The target is adenosylcobinamide kinase from Eubacteriales, possibly a single domain of it: MQEIRFAEKNSGRIVLVTGGVRSGKSLFAEQLAASLANKVLYLATSEIRDQEMAIRVRSHQNRRPSNWSTIEEPIKIKEVIAAIGQEYQVVLLDCLTLFVANLMAKHGLMHETEDNSLSVIPEQENLIYQEIEQICRLLKTARATTIIVTNEVGWGIVPAYPVGRLFRDLVGKCNQIAASYSDEVYLLVAGLPVRIK

The binder is a nanobody, which starts from this sequence: QVQLVESGGGLVQAGGSLRLSCAASGFTGPIDMMGWYRQAPGKEREFVAAIFMDDGSSYYADSVKGRFTISRDNAKNTVYLQMNSLKPEDTAVYYCAVFIIERGGPPTTYRYWGQGTQVTVSS

Predicted structure:
């Protein structure tokens, strides 16, 4: 009998790590990745465009084992995930928050009109939600465990500018999408992890 | 009972073309993604191409991008891999894969493999 050779649970998992600014989420995610595998890919969604970003990237590099790899890709995350195949046991995606900002820029959502308003249609927002969902679906088919770092930006001060408020809304929705595909979700509070899924 | 039936493999000279197909049957719900993986002797199985069945979004390994094209026929739950400009390093057993992603609670992904079809590219 040879109808299906193998039916199996996929070994890859998604772990979402969220929290506020300086909550300890990046350190927790790095420690979790190191505990799961020796061969980790650090996948950065930021470009090094200022000294603060360079310091963050360097600080991570200083903490990681020498056998970790780094890829910087602000937009083409699906292509990176598809290309890495079975090379890595763990992927640390840092971070979903900046990735949403990058997608907003790509889709022209970073401009305000002269009257301090946004010309945004639901179709543009849906492109961002669809991209996050497609990434999560692709990650669920990978063999690697993926740790996604994000931020609860909506828990902070409400920005004075409409684009800042839109960013909060988009990140909040994208976090819900990522969480729905995640096997585990951790909230970092004052350096302490709380498992909420 | 579920089945994956691969076809289209064979022997071809370098620079030639082959078209693989994989028909999926017996699945009671929608398939999320279908794809192709390959395994050369002494090597690990590696990703080649995948396509989401709902919207047709496709993804390729760097080694085949521009030469291979994946496509689907949703009415038949079938995917095709058009392989052009074949090279000896493309020689492998090609496996069809089906992915079903269950949502709700902790999401679970199930992967189903076909039996494989041999592709041999002679120099």
């Amino acid at each position: 009998m040879q109808e299906i050779r193998f039916a199996e649970k996929n070994s890859g998992r998604i772990v979402l790590v969220t929290g506020g600014v300086r909550s300890g989420k990046s350190l927790f995610a790095e420690q979790l990745a190191a505990s799961l595998a020796n061969k980790v890919l650090y996948l950065a969604t930021s470009e090094i465009r200022d000294q603060e970003m360079a310091i963050r990237v360097r600080s991570h590099q200083n903490r990681r084992p020498s056998n970790w790899s780094t890829i910087e890709e602000p937009i083409k995350i699906k292509e990176v995930i598809a290309a890495i195949g079975q090379e890595y046991q763990v992927v640390l995606l840092d971070c979903l928050t900046l990735f949403v900002a990058n997608l907003m820029a790509k889709h022209g959502l970073m401009h305000e009109t002269e009257d301090n308003s946004l010309s945004v249609i639901p179709e543009q927002e849906n492109l961002i939600y669809q991209e996050i969902e497609q990434i999560c679906r692709l990650l669920k088919t990978a063999r690697a465990t993926t740790i996604i770092v994000t931020n609860e930006v909506g828990w902070g001060i409400v920005p004075a500018y409409p684009v800042g408020r839109l960013f909060r809304d988009l990140v909040g929705k994208c976090n819900q999408i990522a969480a729905s595909y995640s096997d585990e979700v951790y909230l970092l509070v004052a350096g302490l992890p709380v498992r909420i899924k | 009972q579920v089945q994956l039936v691969e076809s289209g493999g064979g022997l071809v000279q370098a620079g030639g073309s082959l078209r693989l197909s994989c028909a999926a049957s017996g699945f009671t719900g929608p398939i999320d993604m279908m794809g192709w993986y390959r395994q050369a002797p002494g090597k690990e199985r590696e990703f080649v191409a995948a396509i989401f069945m709902d919207d047709g979004s496709s993804y390729y390994a760097d080694s085949v991008k521009g030469r291979f094209t994946i496509s689907r026929d949703n009415a038949k739950n079938t995917v095709y891999l058009q392989m052009n400009s074949l090279k000896p390093e493309d020689t492998a057993v090609y496996y069809c894969a089906v992915f079903i992603i269950e949502r709700g609670g902790p999401p679970t992904t199930y992967r189903y493999w076909g039996q494989g079809t041999q592709v041999t590219v002679s120099s």

The site is largely helical. The nanobody's CDR2 meets target K78, Q134, R137 and L138, while CDR3 passes over target T141, K140 and Y181 and pairs its backbone with the N-terminal loop at E8 and N10. Numbering runs sequentially along each chain, without an antibody scheme. All structures and binding outcomes here are computational predictions, not measurements. Each variant is compared with the template, the best design up to that point.

S58A is favored by the calculation. Neither serine nor alanine at this CDR2 position keeps a contact with the target, and the small shifts around target R5 offer no clear explanation. The alanine enters the template.

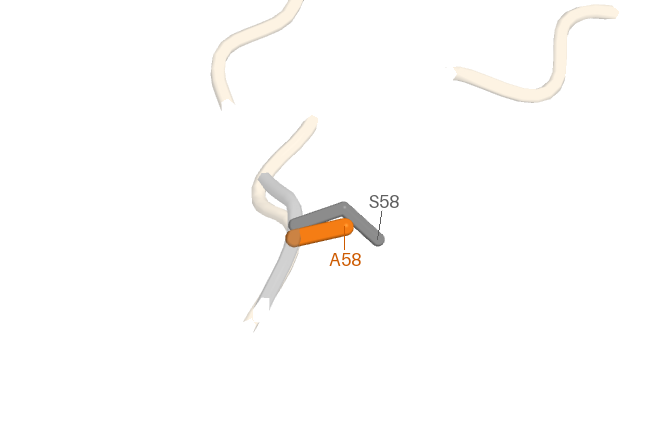
S58A, with no target residue near enough to draw; close-ups show the old side chain in gray, the new in orange and target residues in blue. In every panel, a dashed line is a polar contact in that particular model; only those that persist from model to model count as bonds in the text.

Y110L is expected to hurt. The CDR3 tyrosine rests against target A7, and leucine reaches both A7 and K9, while binder Y112 loses target R5. A flat ring may suit this loop better than a branched side chain, though the contacts alone do not show why.

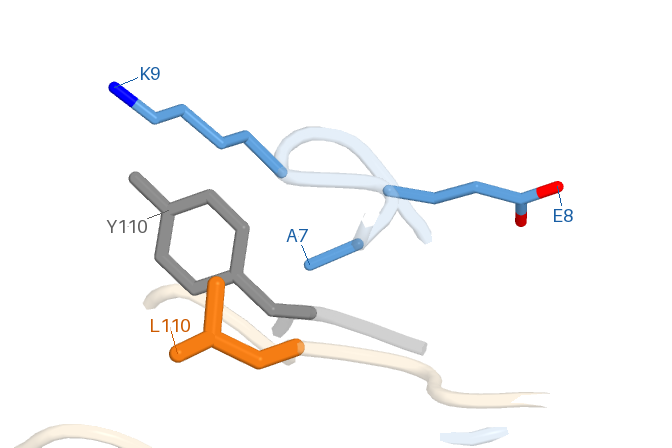
Y110L beside target A7, E8 and K9.

F99L is strongly disfavored. The phenylalanine, at the base of CDR3, lies against target T141, and with leucine the complex can no longer be placed reliably. Hydrophobic character alone seems insufficient here.

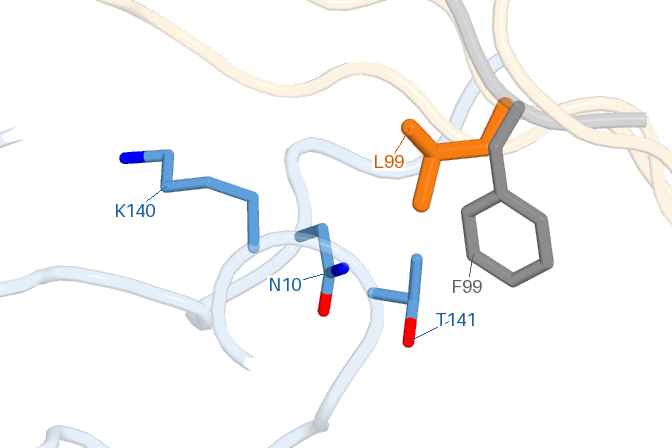
F99L with target N10, K140 and T141.

F99G is expected to reduce affinity sharply. Glycine removes the side chain covering target T141 and probably loosens the loop, leaving no dependable binding mode. Together with the leucine result, this suggests that the ring's bulk matters.

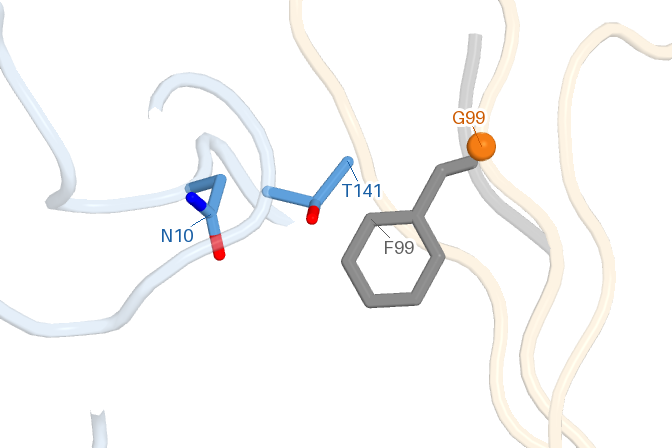
F99G laid onto the template's pose, near target N10 and T141.

The calculation disfavors Y59F+Y112F. Binder position 59 in CDR2 still touches target K78, while position 112 in CDR3 keeps target A7 but loses R5. The salt bridge from framework E44 to target R143 also disappears. Each replacement removes only a hydroxyl, and the cost cannot be assigned to either one.

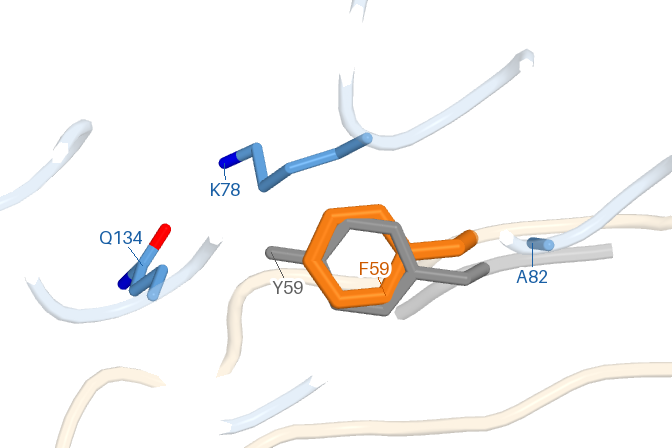
Y59F among target K78, A82 and Q134.

G105L is expected to enhance affinity. The CDR3 glycine has no lasting contact, whereas leucine reaches target K197 on a strand, plausibly lying along the lysine's hydrocarbon stem. Binder R103 also gains contact with target S180, although binder T109 loses a hydrogen bond to the backbone of target K140. This variant becomes the template.

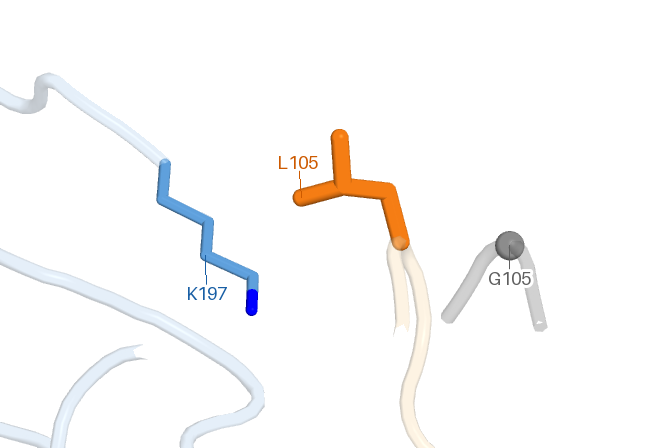
G105L next to target K197.

Y59S+R103H is expected to hurt badly, and yields no reliable arrangement of the two proteins. In the template, binder Y59 hydrogen-bonds to target K78 and lies against K78 and E79. Binder R103, in CDR3, forms a salt bridge with target E133 and contacts S180 and Y181. Both new side chains are shorter and histidine is mostly neutral, so either change could be responsible.

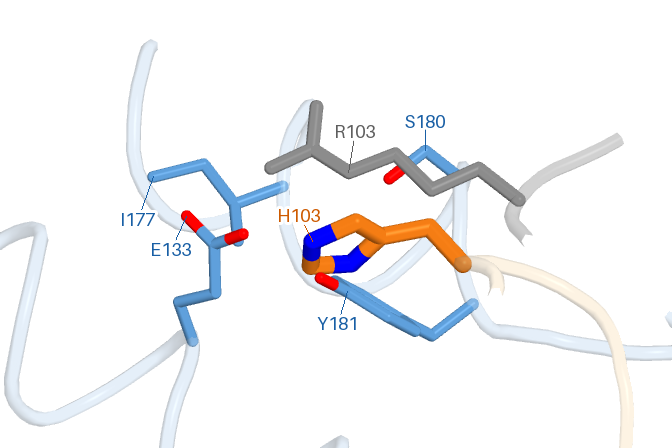
R103H laid onto the template's pose, with target E133, I177, S180 and Y181.

M33I+P107V is favored, and both replacements are carried forward. In CDR1, methionine touches target R137, L138 and T141, while isoleucine keeps only R137. In CDR3, valine retains target K140 and Y181 but gives up proline's contacts with S182 and D183. Binder R111 gains a hydrogen bond to the backbone of target K140, and the salt bridge from binder R103 to target E133 is lost. With both positions touching less, the contacts do not readily explain the gain.

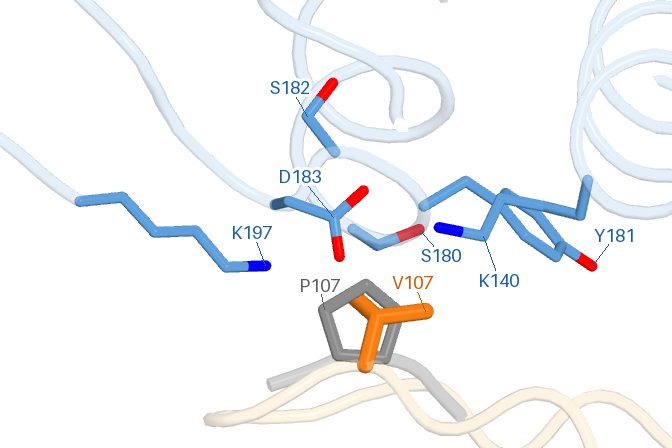
P107V with target K140, S180 through D183, and K197.

I33T+L105M is expected to help, and becomes the template. The small, polar threonine only grazes target R137 and T141, and methionine lies against target S180 where leucine met K197. The nanobody shifts: framework Y37 now hydrogen-bonds to the backbone of target T141, framework E46 meets target Q86, and CDR1 D32 trades its salt bridge with target R137 for a hydrogen bond involving backbone. The benefit may come from this reseating, but neither replacement is tested alone.

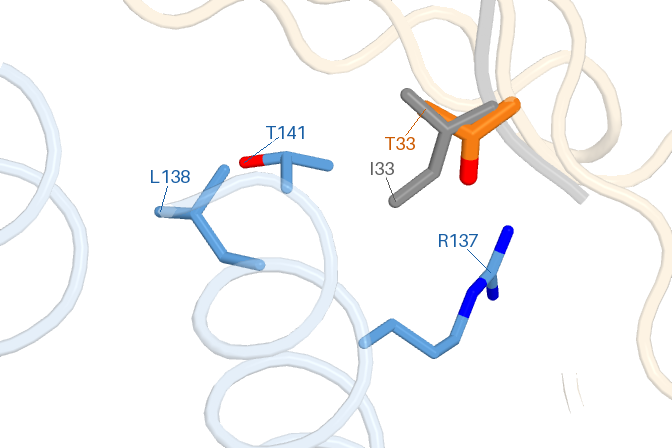
I33T facing target R137, L138 and T141.

Y110W is expected to reduce affinity. Binder Y110 now spans target A7 and K9, and tryptophan keeps only K9. Binder D32 recovers its salt bridge, but binder E46 loses target Q86 and binder Y59 loses target E79 and L138. Since leucine also fares worse, tyrosine's size and shape may be the best match of the three.

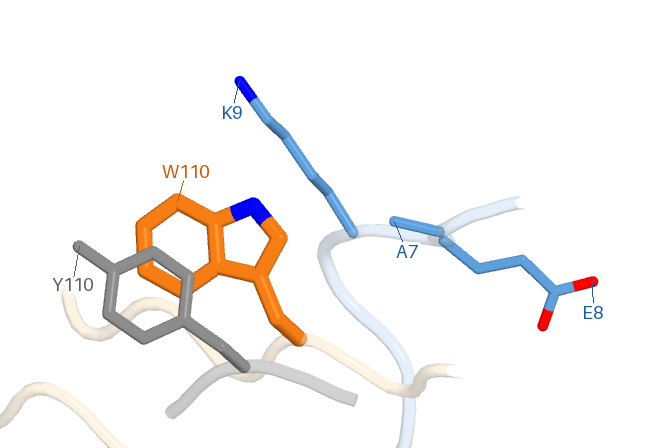
Y110W beside target A7, E8 and K9.

The calculation strongly disfavors R103Y. In this template the arginine again pairs with target E133, despite lying near the like-charged target R137. Tyrosine instead contacts and hydrogen-bonds to target Y181, and the nanobody moves, losing the links from binder D32, Y37 and E44 to target R137, T141 and R143. Arginine's reach and charge probably help hold this orientation, although an earlier template managed without the E133 bridge.

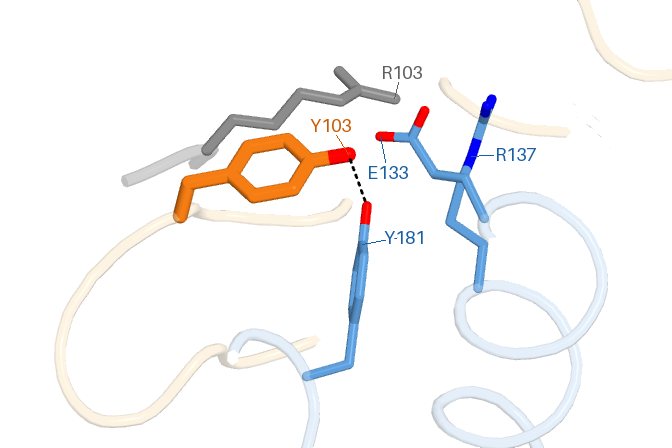
R103Y among target E133, R137 and Y181.

F52E is expected to hurt severely. The CDR2 ring lies against target Q134 and R137, and with glutamate no convincing complex emerges. An acid might seem a natural partner for arginine, but binder D54 already fills that role. The replacement likely sacrifices packing while crowding negative charge beside binder D54 and D55.

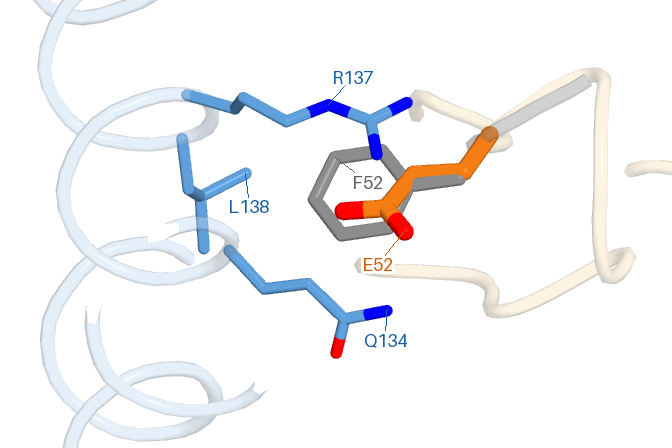
F52E laid onto the template's pose, with target Q134, R137 and L138.

F99Q+R111Y is heavily disfavored, leaving the binding mode uncertain. Binder F99 loses the ring that covers target T141. Binder R111, in CDR3, holds target E8 through backbone pairing, packing and a salt bridge, and tyrosine cannot supply the charge. Given the other results at position 99, glutamine could account for the loss by itself.

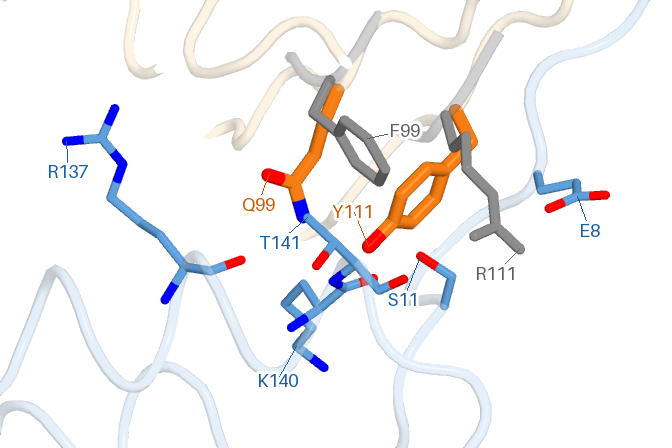
F99Q+R111Y laid onto the template's pose, near target E8, S11, R137, K140 and T141.

For G104K+R111F, the expected reduction in affinity is large, again without a trustworthy structure. Binder G104 in CDR3 only brushes target S180, and lysine adds bulk and charge where the loop may need flexibility. Phenylalanine removes the charge pairing with target E8. That loss is shared with the previous variant, but neither isolates it.

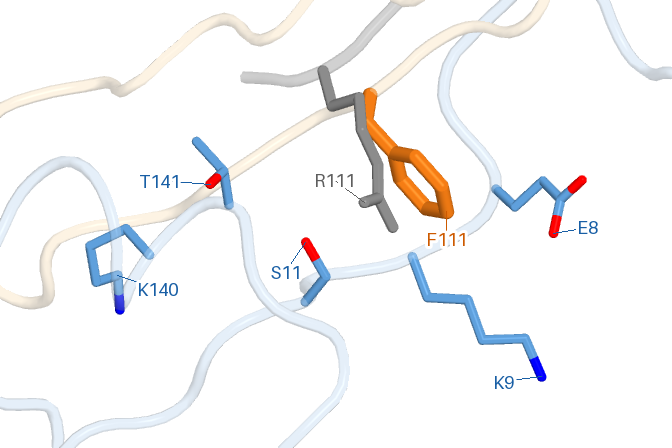
R111F with target E8, K9, S11, K140 and T141.

D32E is strongly disfavored by the calculation. Binder D32 has a backbone-mediated hydrogen bond with target R137, and glutamate, with the same charge and one more methylene, gives no well-defined complex. Tight local geometry is a possible cause, but that contact does not explain so large an effect.

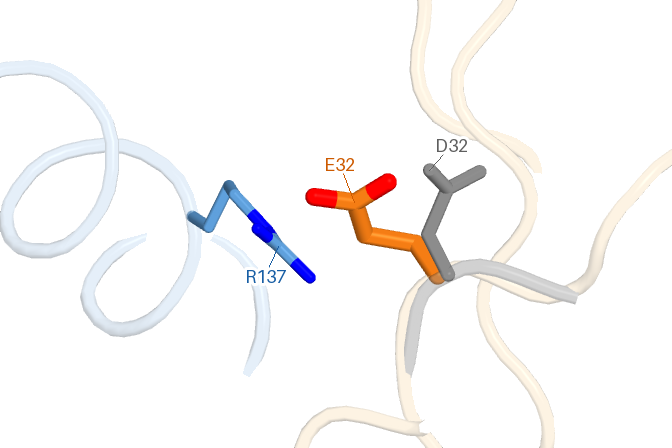
D32E laid onto the template's pose, beside target R137.

M105L+V107P is expected to hurt greatly. Leucine returns to target K197 and proline to Y181, S182 and D183. Binder V107 makes a backbone hydrogen bond with target S180 that proline, which has no amide hydrogen, does not reproduce. The nanobody shifts, and framework E46 and D62 lose target Q86 and A83. The same pair served in an earlier template with binder M33, so its value appears to depend on context.

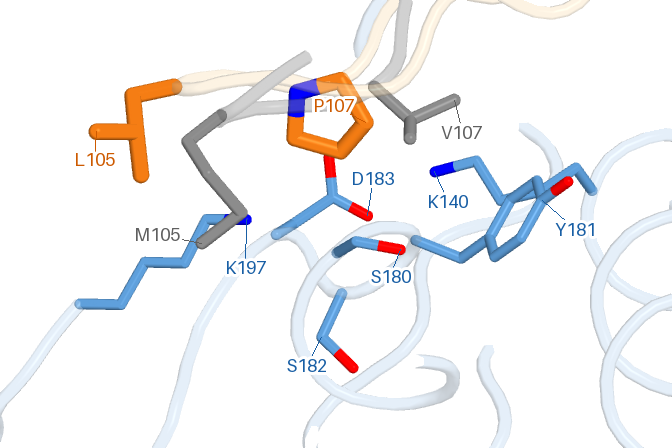
M105L+V107P, with the old binder laid onto the new pose, near target K140, S180 through D183, and K197.

G104Y+Y112H is expected to reduce affinity substantially. Tyrosine at binder position 104 finds no stable partner, and histidine keeps the contact of binder Y112 with target A7. Framework R45 and E46 both lose target Q86, and binder D32 reverts to its salt bridge. Replacing the glycine may disturb the loop, but the two effects cannot be separated.

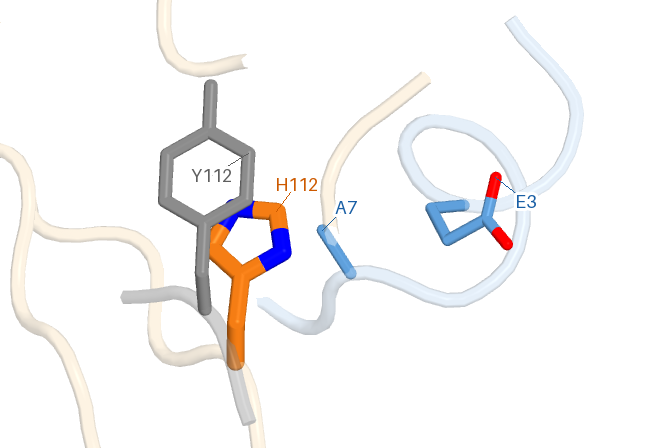
Y112H near target E3 and A7.

The best design overall is the template reached with I33T+L105M, which differs from the start by M33T+S58A+G105M+P107V. The calculation favors it strongly over the starting nanobody and models its interface with confidence.

Its sequence is: QVQLVESGGGLVQAGGSLRLSCAASGFTGPIDTMGWYRQAPGKEREFVAAIFMDDGSAYYADSVKGRFTISRDNAKNTVYLQMNSLKPEDTAVYYCAVFIIERGMPVTTYRYWGQGTQVTVSS

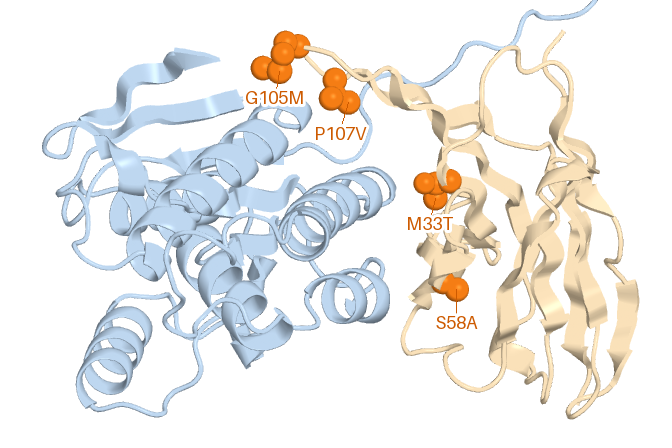
The final complex, with the target in pale blue, the binder in pale orange and the side chains that differ from the start as orange spheres.

For this target, the predictions favor aromatic rings against the helix at the center of the site, with binder F99 over target T141 and binder F52 against target Q134 and R137. Around these they favor the short acid D32, the long basic R103 reaching target E133, and tyrosine at position 110 along target A7 and K9. Binder Y59 at target K78, R111 at target E8, G104 and Y112 also look worth keeping, though they are only ever replaced in pairs. In the final model, CDR3 pairs its backbone with target E8, N10 and S180, while the framework engages target A82, A83, Q86, T141 and R143.

The room for improvement lies at the edges: alanine at binder position 58, and a small threonine at 33 combined with hydrophobic methionine and valine at 105 and 107, near target S180 and Y181. The predictions argue against shrinking F99, putting an acid at 52, lengthening D32, exchanging R103 for a ring, or restoring leucine and proline together at 105 and 107 once T33 is in place.